# Minibinder mutations against a Corynebacterium DNA-binding protein

The target is a terminase gpP N-terminus-related DNA-binding protein from Corynebacterium.

Target sequence: MTKTVRELGYPGRWTLYKWLREPKTPPQPRKQAKTLTHYPYEVKLRAVELFHNGWRPADIAQECCLHTHASVYAWAQRYRKEGQWGLMSKKERAGHGRIPTKAALEKSLPDNPTQLKQQMATLLVEKAVLEKELEIIKKDVSVIPGQLSNKHKTDVVDALRSTFPLAMLLAASGLAASSFYYHLK

Starting binder sequence: ARERERERIRERIERELARREREERRLFRRYRDNGGDGDSLVALILFLQDNKQFLRAARRFLAAI

The predicted pose of the binder on its target:
């Protein structure tokens, strides 16, 4: 069974990175290459995947917007030795911990069906909150990256409170109940 | 120019969101059709965990552009 490859979730993250490539203005690789010599994990993973699928390093560099193809071999070797951790920077490891395999996630799940259903319910609430936050970001170009205001979070929670329990919405959005009731006024 | 490129990125994210929504519906149907069994529930939970990571990445990227 090859299910281990699918549990990594990498195609979704890579897809987003590919979509964020700069417009077709002539590239300024000298400037970007200096800034991007420490490429994010998602870029390195895509490069290693293409390498394992037989792509030439030069073609990988073009596809992944790398300054040079020289690092692709080193990334592939580190991936063989350490898996995903070999591609993460020290900062990425510290900020997010390990990305668990599917097998590790299955092992950590409760055996009790009631607890599993509660976990599913929590994930569905988190999904709904994230989708509403994405709607706000698309409509309001003044939103500071990564920082939705408490008013924005209140709007998200208020829009969803007819569908989901309020306590779960507040937890998923990171909004205190006092802040929610304050901004409703 | 910049606005058009941002709109293209938003459109691609929307298409991926729609694709993931279809997969979620498929996994929910399987869960329901199998009587809510443990294997179908675990498969759905793993998908929802992966999709949470995608949504967080989308939020970060859209907020940066």
């Amino acid at each position: 069974m090859t299910k281990t490859v699918r549990e990594l979730g990498y195609p979704g993250r890579w897809t987003l990175y590919k979509w964020l490539r700069e417009p077709k203005t002539p590239p300024q690789p000298r400037k970007q290459a200096k800034t991007l010599t420490h490429y994010p994990y998602e870029v390195k993973l895509r490069a290693v995947e293409l390498f394992h699928n037989g792509w030439r390093p030069a073609d990988i560099a073009q596809e992944c917007c790398l300054h040079t193809h020289a690092s692709v071999y080193a990334w592939a070797q580190r991936y063989r030795k350490e898996g995903q951790w070999g591609l993460m920077s020290k900062k990425e490891r510290a900020g997010h911990g390990r990305i668990p395999t599917k097998a590790a996630l299955e092992k950590s799940l409760p055996d009790n069906p009631t607890q599993l259903k509660q976990q599913m319910a929590t994930l569905l609430v988190e999904k709904a909150v994230l989708e509403k936050e994405l709607e706000i970001i698309k409509k309001d170009v003044s939103v500071i990256p990564g920082q939705l205001s408490n008013k924005h979070k209140t709007d998200v929670v208020d829009a969803l409170r007819s569908t989901f329990p309020l306590a779960m919405l507040l937890a998923a959005s990171g909004l205190a109940a006092s802040s929610f009731y304050y901004h409703l006024k | 120019a910049r606005e058009r490129e941002r709109e293209r990125i938003r459109e691609r994210i929307e298409r991926e969101l729609a694709r993931r929504e279809r997969e979620e519906r498929r996994l929910f149907r399987r869960y329901r059709d199998n009587g809510g069994d443990g294997d179908s529930l675990v498969a759905l939970i793993l998908f929802l965990q992966d999709n949470k990571q995608f949504l967080r990445a989308a939020r970060r990227f859209l907020a940066a552009i």

All structures and binding changes here are computed predictions, and none has been checked by experiment.

## The central interface

Q: The starting binder is our reference until a design improves on it. R20Y and D50Q replace its Arg20, which grazes target Gly12, and Asp50, which grazes target Leu8 and Gly9. Would this design be a stronger or weaker candidate for binding?

A: Much weaker, by prediction. Binder Tyr20 makes only faint contact, while Gln50 hydrogen-bonds to the backbone of target Leu8. The binder shifts and its Glu21 loses a salt bridge to target Lys127, so the new bond may not repay the rearrangement.

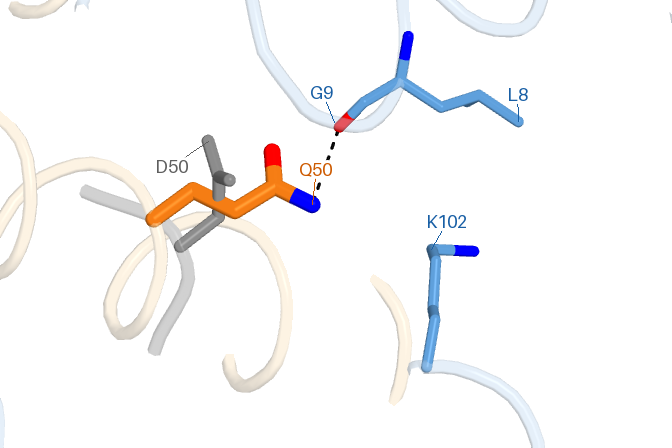
D50Q, with the old side chain gray, the new one orange, and target Leu8, Gly9 and Lys102 blue. The close-ups each come from a single predicted structure, whose polar contacts are dashed; only those that persist from model to model count as bonds in the text.

Q: Binder Arg10 brushes target Lys138, and binder Leu55 rests against target Lys127, Leu130 and Glu131. Do R10S and L55K weaken binding?

A: Yes, predicted binding falls sharply, and the binder cannot be placed reliably. Lysine may be putting a charge where a nonpolar side chain belongs, though R10S could contribute.

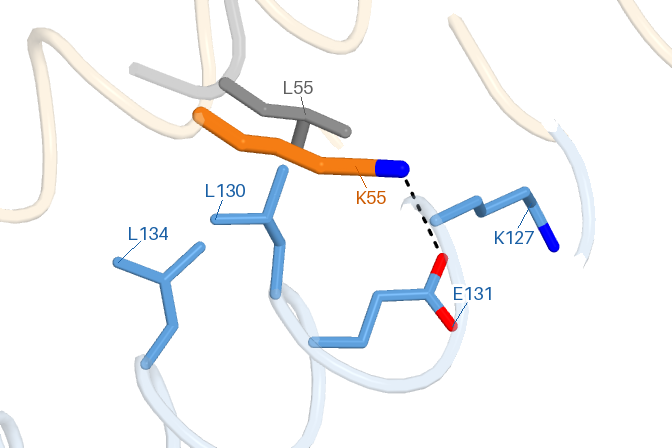
L55K beside target Lys127, Leu130, Glu131 and Leu134.

Q: Binder Lys52 touches target Leu123 and pairs with Glu126. Binder Arg59 pairs with target Glu133 and lies along Leu130, Leu134 and Ile137. Is the K52A, R59L design likely to gain or lose affinity?

A: It is predicted to lose a great deal. Binder Leu59 keeps the packing, but Ala52 hardly reaches the target and both salt bridges disappear. A new bridge from binder Arg56 to target Glu126 apparently cannot compensate.

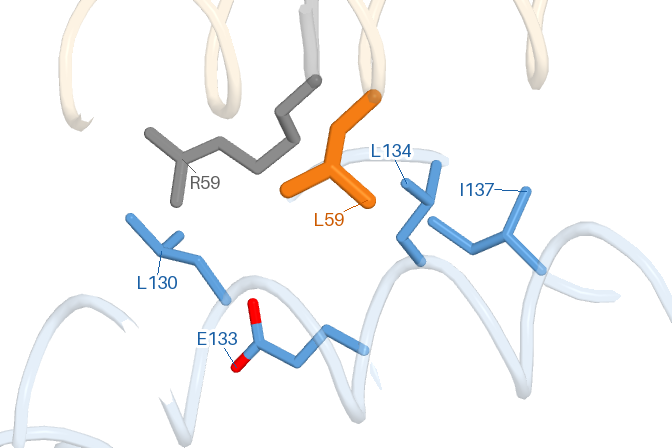
R59L beside target Leu130, Glu133, Leu134 and Ile137.

## Packing along the binder's second helix

Q: Binder Ile45 sits against target Leu109, Leu116 and Met120, and binder Arg56 against target Leu130. True or false: I45V with R56W would cost some binding.

A: True, and the predicted loss is large. In a shifted pose, binder Val45 meets target Leu109 and Gln119 but leaves Leu116 and Met120, while binder Trp56 only skims the surface. Valine may be too short for this hydrophobic patch.

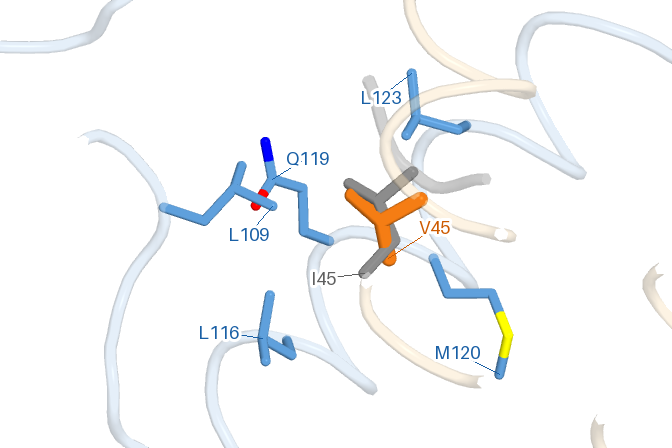
I45V among target Leu109, Leu116, Gln119, Met120 and Leu123.

Q: Binder Val42 contacts target Leu109, and binder Arg59 forms its salt bridge with target Glu133. Is binding preserved with V42A and R59L?

A: No, it is predicted to be greatly reduced, and no dependable pose emerges. Both designs containing R59L fare badly, but each also trims another contact residue to alanine, so the blame cannot be assigned.

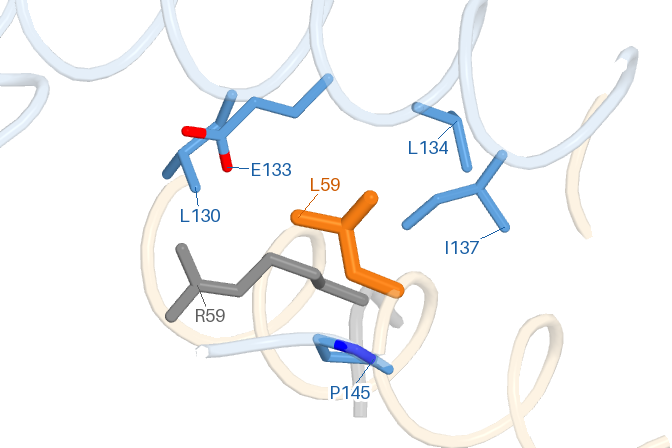
R59L with target Leu130, Glu133, Leu134, Ile137 and Pro145.

Q: Binder Leu44 leans on target Met120, and binder Phe54 on target Gly12 and Leu16. Does the L44A, F54K design gain or lose affinity compared with the reference?

A: It loses heavily in predicted affinity. There is no trustworthy pose to inspect, but giving up two hydrophobic side chains is a plausible cause.

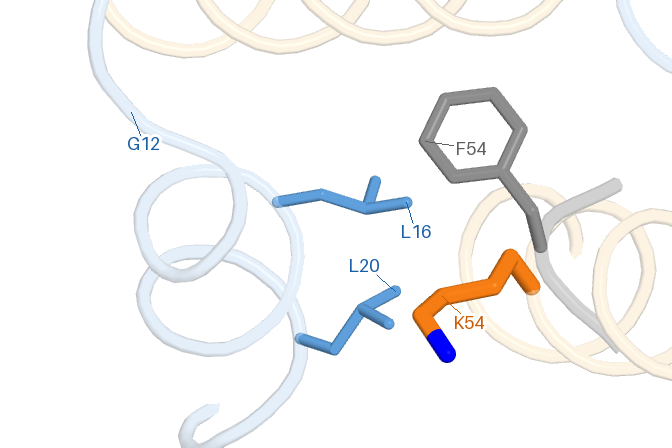
F54K near target Gly12, Leu16 and Leu20.

## Around target Trp19, Leu20 and Leu134

Q: Binder Arg12 lies against target Trp19, and binder Phe61 against target Leu16 and Leu20. Would R12E with F61R make a stronger or weaker candidate?

A: Weaker, the prediction suggests. Neither new residue holds a contact, and the binder shifts, drawing its Ile9, Ile13 and Glu16 off the same target patch. Two changes toward different charges make the cause hard to separate.

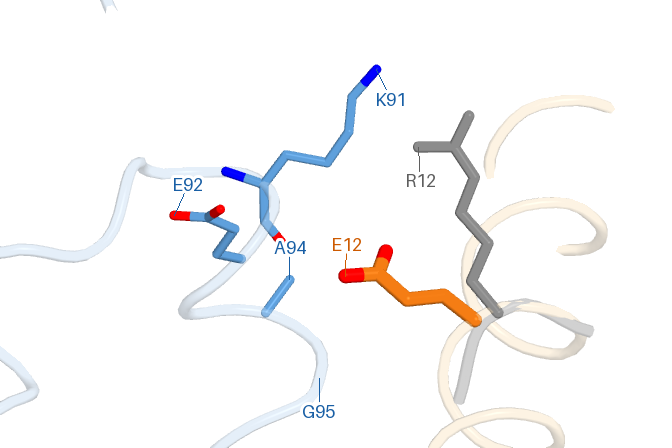
R12E near target Lys91, Glu92, Ala94 and Gly95, with the old binder laid onto the new pose.

Q: Binder Leu46 touches target Leu105 and Glu106, while binder Phe61 covers target Leu16 and Leu20. Do L46R and F61M weaken binding?

A: Yes, computed binding declines. Binder Arg46 gains a salt bridge to target Glu106 but comes close to Lys102, where repulsion may offset it. Binder Met61 finds no lasting partner.

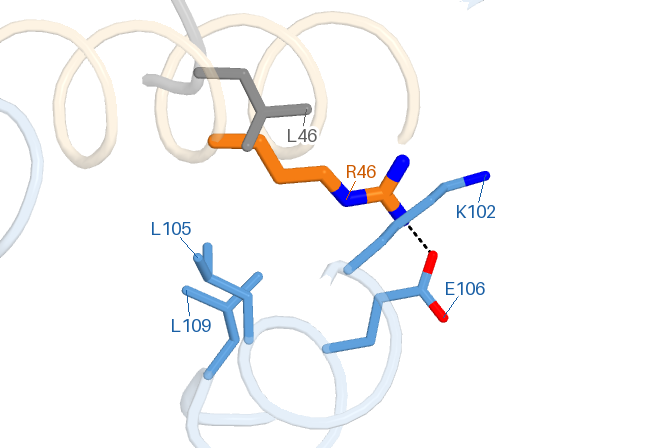
L46R beside target Lys102, Leu105, Glu106 and Leu109.

Q: F61Y adds a hydroxyl to the binder ring that meets target Leu16 and Leu20, and A64E replaces an alanine grazing target Pro145. Is affinity likely to rise or fall?

A: Likely neither, as predicted affinity roughly holds. Binder Glu64 still grazes target Pro145. The pose shifts, binder Tyr61 has no stable contact, and the first helix loses packing against target Leu16, Trp19 and Leu20. These contacts therefore seem dispensable.

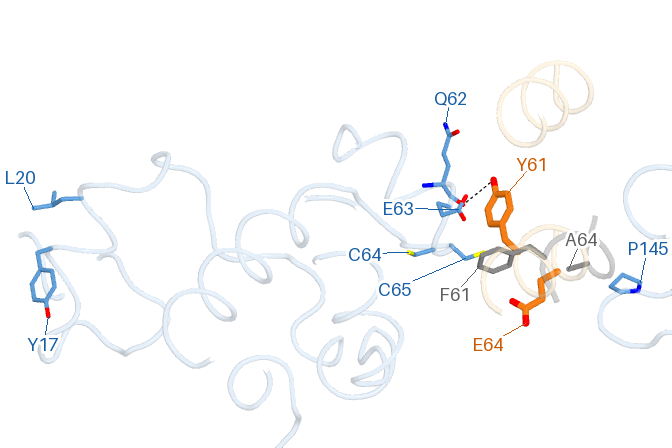
F61Y and A64E with target Tyr17, Leu20, Gln62 to Cys65, and Pro145.

Q: Binder Arg12 rests on target Trp19, and binder Ala58 on target Leu134. True or false: R12E with A58S would cost some binding.

A: True, modelled binding drops. The binder moves, leaving its Glu12 just touching target Gly12 and Arg13, and its Ser58 just touching target Leu134. A polar serine may suit that leucine poorly, and the charge reversal may also hurt.

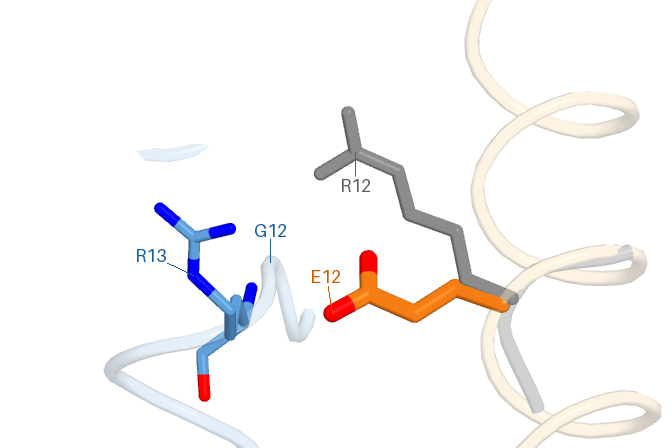
R12E near target Gly12 and Arg13, with the old binder laid onto the new pose.

Q: Binder Leu55 nestles among target Lys127, Leu130 and Glu131, while binder Leu62 skims target Leu134, Ile137 and Lys138. Is binding preserved with L55F and L62S?

A: No, it is predicted to fall steeply, with no reliable placement of the binder. The ring may fit the leucine's site badly, or serine may remove useful nonpolar surface.

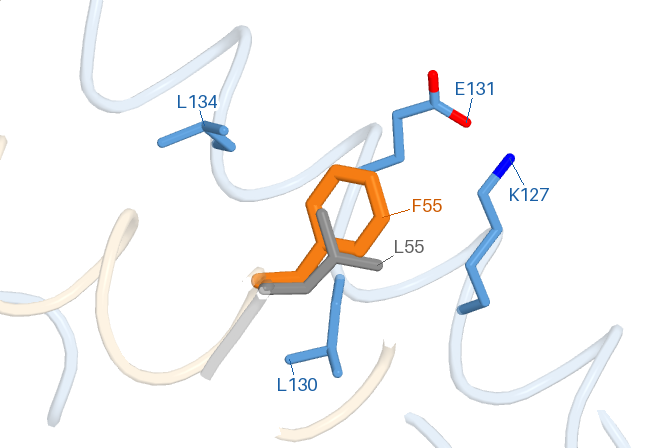
L55F beside target Lys127, Leu130, Glu131 and Leu134.

## The binder's first helix and its surroundings

Q: Binder Leu17 scarcely reaches target Leu134, and binder Phe61 contacts target Leu16 and Leu20. Does the L17H, F61R design gain or lose affinity against the reference?

A: It gains predicted affinity and becomes the reference, carrying both mutations forward. In a shifted pose, binder His17 packs against target Glu131 and hydrogen-bonds to it, while binder Arg61 has no steady partner. A donor facing that carboxylate plausibly helps, although L17H is never tested alone.

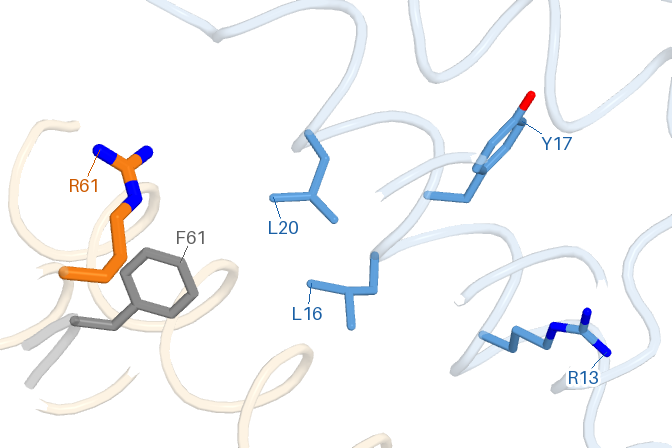
F61R near target Arg13, Leu16, Tyr17 and Leu20.

Q: Binder Arg12 now lies against target Leu20, and binder Arg20 has no regular contact. Would R12G with R20K make a stronger or weaker candidate?

A: Weaker, according to the prediction. Neither new residue engages the target consistently, and as the binder shifts, its Leu46 leaves target Glu106. Glycine removes side-chain packing and may also loosen the helix.

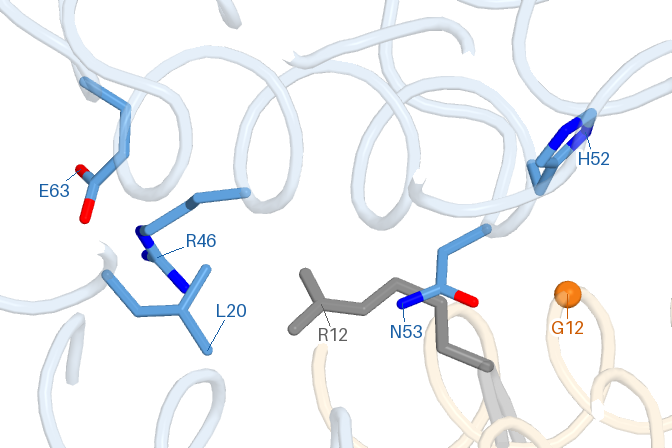
R12G with target Leu20, Arg46, His52, Asn53 and Glu63.

Q: Binder Glu24 forms a salt bridge with target Lys127, and binder Arg59 forms one with target Glu133 while touching Leu130, Leu134 and Ile137. Do E24R and R59M weaken binding?

A: No, they are predicted to strengthen it, and both join the reference. Both bridges vanish, and binder Arg24 faces a like charge in target Lys127. However, binder Met59 packs along target Glu133, Leu134, Ile137 and Pro145. The shifted pose also brings binder Arg6 onto target Val141 and lets binder Arg10 hydrogen-bond to the backbone of target Lys138. These gains may outweigh the lost charge pairs.

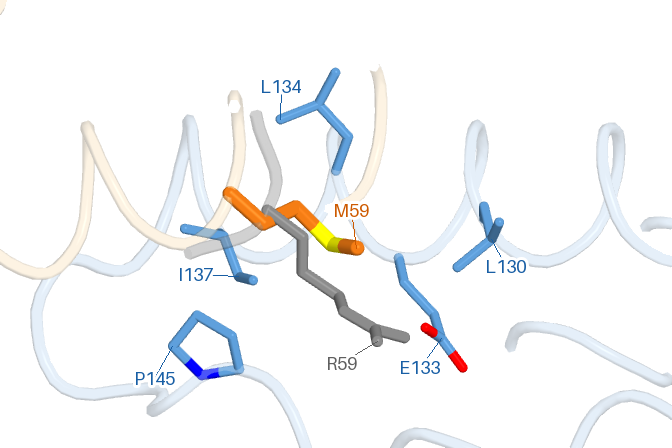
R59M with target Leu130, Glu133, Leu134, Ile137 and Pro145, the old binder overlaid on the new pose.

Q: Binder Asp50 has no stable partner, and binder Leu62 now rests on target Lys138. Is the D50E, L62G design likely to gain or lose affinity?

A: It is expected to lose affinity. Binder Glu50 remains unengaged and Gly62 only brushes target Ile137. The binder shifts, gaining contacts around target Gly9 but losing those of its Arg6 and Arg10. The leucine may have steadied that end of the interface.

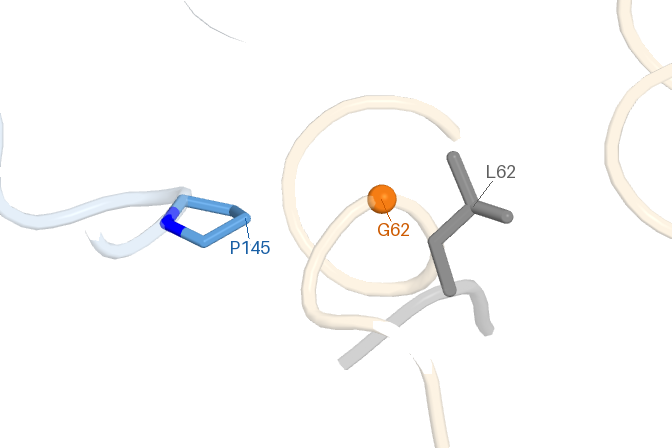
L62G near target Pro145, with the old binder overlaid on the new pose.

## Around target Lys127

Q: Binder Glu21 pairs with target Lys127 but sits near the like-charged Glu131, and binder Tyr31 grazes target Lys117. True or false: E21I with Y31R would cost some binding.

A: True, with a large predicted loss and no credible pose. Since E24R, Glu21 has been the binder's only salt-bridge partner for target Lys127, so removing it may be costly. Y31R could also contribute.

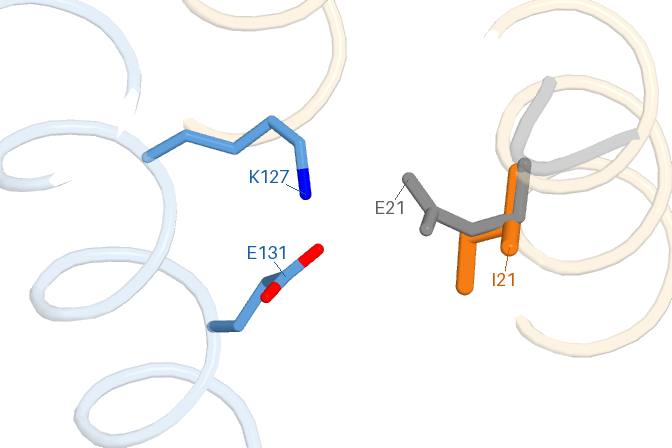
E21I beside target Lys127 and Glu131, with the variant laid onto the earlier design's pose.

Q: Binder Leu55 contacts target Lys127, Leu130 and Glu131, and binder Arg56 also touches target Leu130. Is binding preserved with L55F and R56K?

A: No, computed binding is much reduced. Binder Phe55 keeps those neighbors and adds target Leu134, but the pose shifts and binder Lys56 disengages. Both designs containing L55F do badly, suggesting that shape matters more here than added surface.

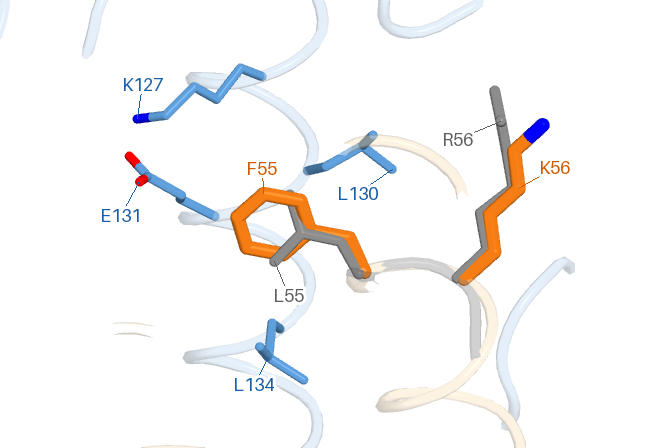
L55F and R56K with target Lys127, Leu130, Glu131 and Leu134, the old binder overlaid on the new pose.

Q: Binder Asn51 lightly touches target Lys127, and binder Ala57 has no consistent contact. Does the N51F, A57L design gain or lose affinity compared with the reference?

A: It gains predicted affinity, and both mutations are kept. As the pose adjusts, binder Phe51 and Lys52 settle against target Lys127 while binder Leu48 leaves it. Binder Leu57 just reaches target Leu50. The ring may suit the target lysine's nonpolar stem, though neither mutation is tested alone.

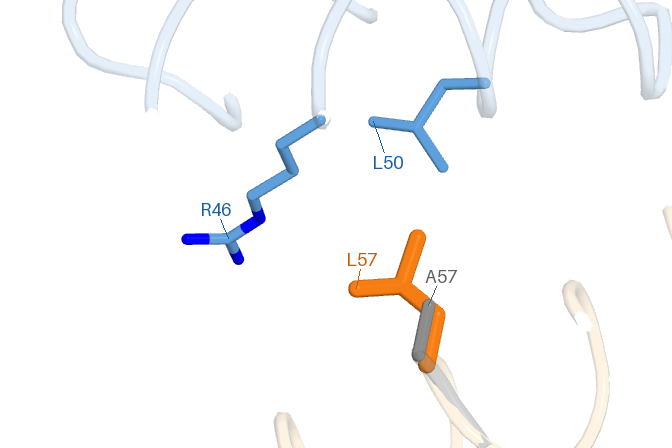
A57L near target Arg46 and Leu50, with the old binder overlaid on the new pose.

## The whole interface

The best design carries L17H, E24R, N51F, A57L, R59M and F61R. It is predicted to bind far better than the start, with a confidently modelled interface.

Final binder sequence: ARERERERIRERIEREHARRERERRRLFRRYRDNGGDGDSLVALILFLQDFKQFLRLAMRRLAAI

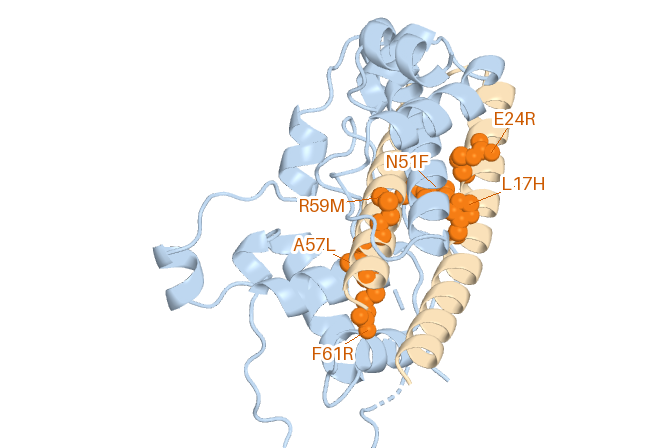
The final complex, with the target pale blue, the binder pale orange and side chains that differ from the start as orange spheres.

The predictions favor a hydrophobic stripe on the binder's second helix. Its Leu41, Val42, Leu44, Ile45, Leu46 and Leu48 cover target Leu109, Leu116, Met120, Leu123 and Leu124. Binder Phe51 lies on target Lys127, and binder Leu55, Ala58, Met59 and Leu62 continue over target Leu130, Leu134, Ile137 and Lys138.

They also favor polar partners beside that stripe: binder His17 for target Glu131, binder Glu21 for target Lys127, binder Lys52 for target Glu126 and binder Glu14 for target Lys138. In the final pose, binder Arg61 pairs with target Glu63, and binder Arg12 rests on target Trp55.

Because mutations come in pairs, lessons about single positions remain inferences. Still, the predictions argue against shrinking the stripe's side chains, placing a charge or an aromatic ring at binder position 55, or replacing binder Arg12, Glu21 or Lys52.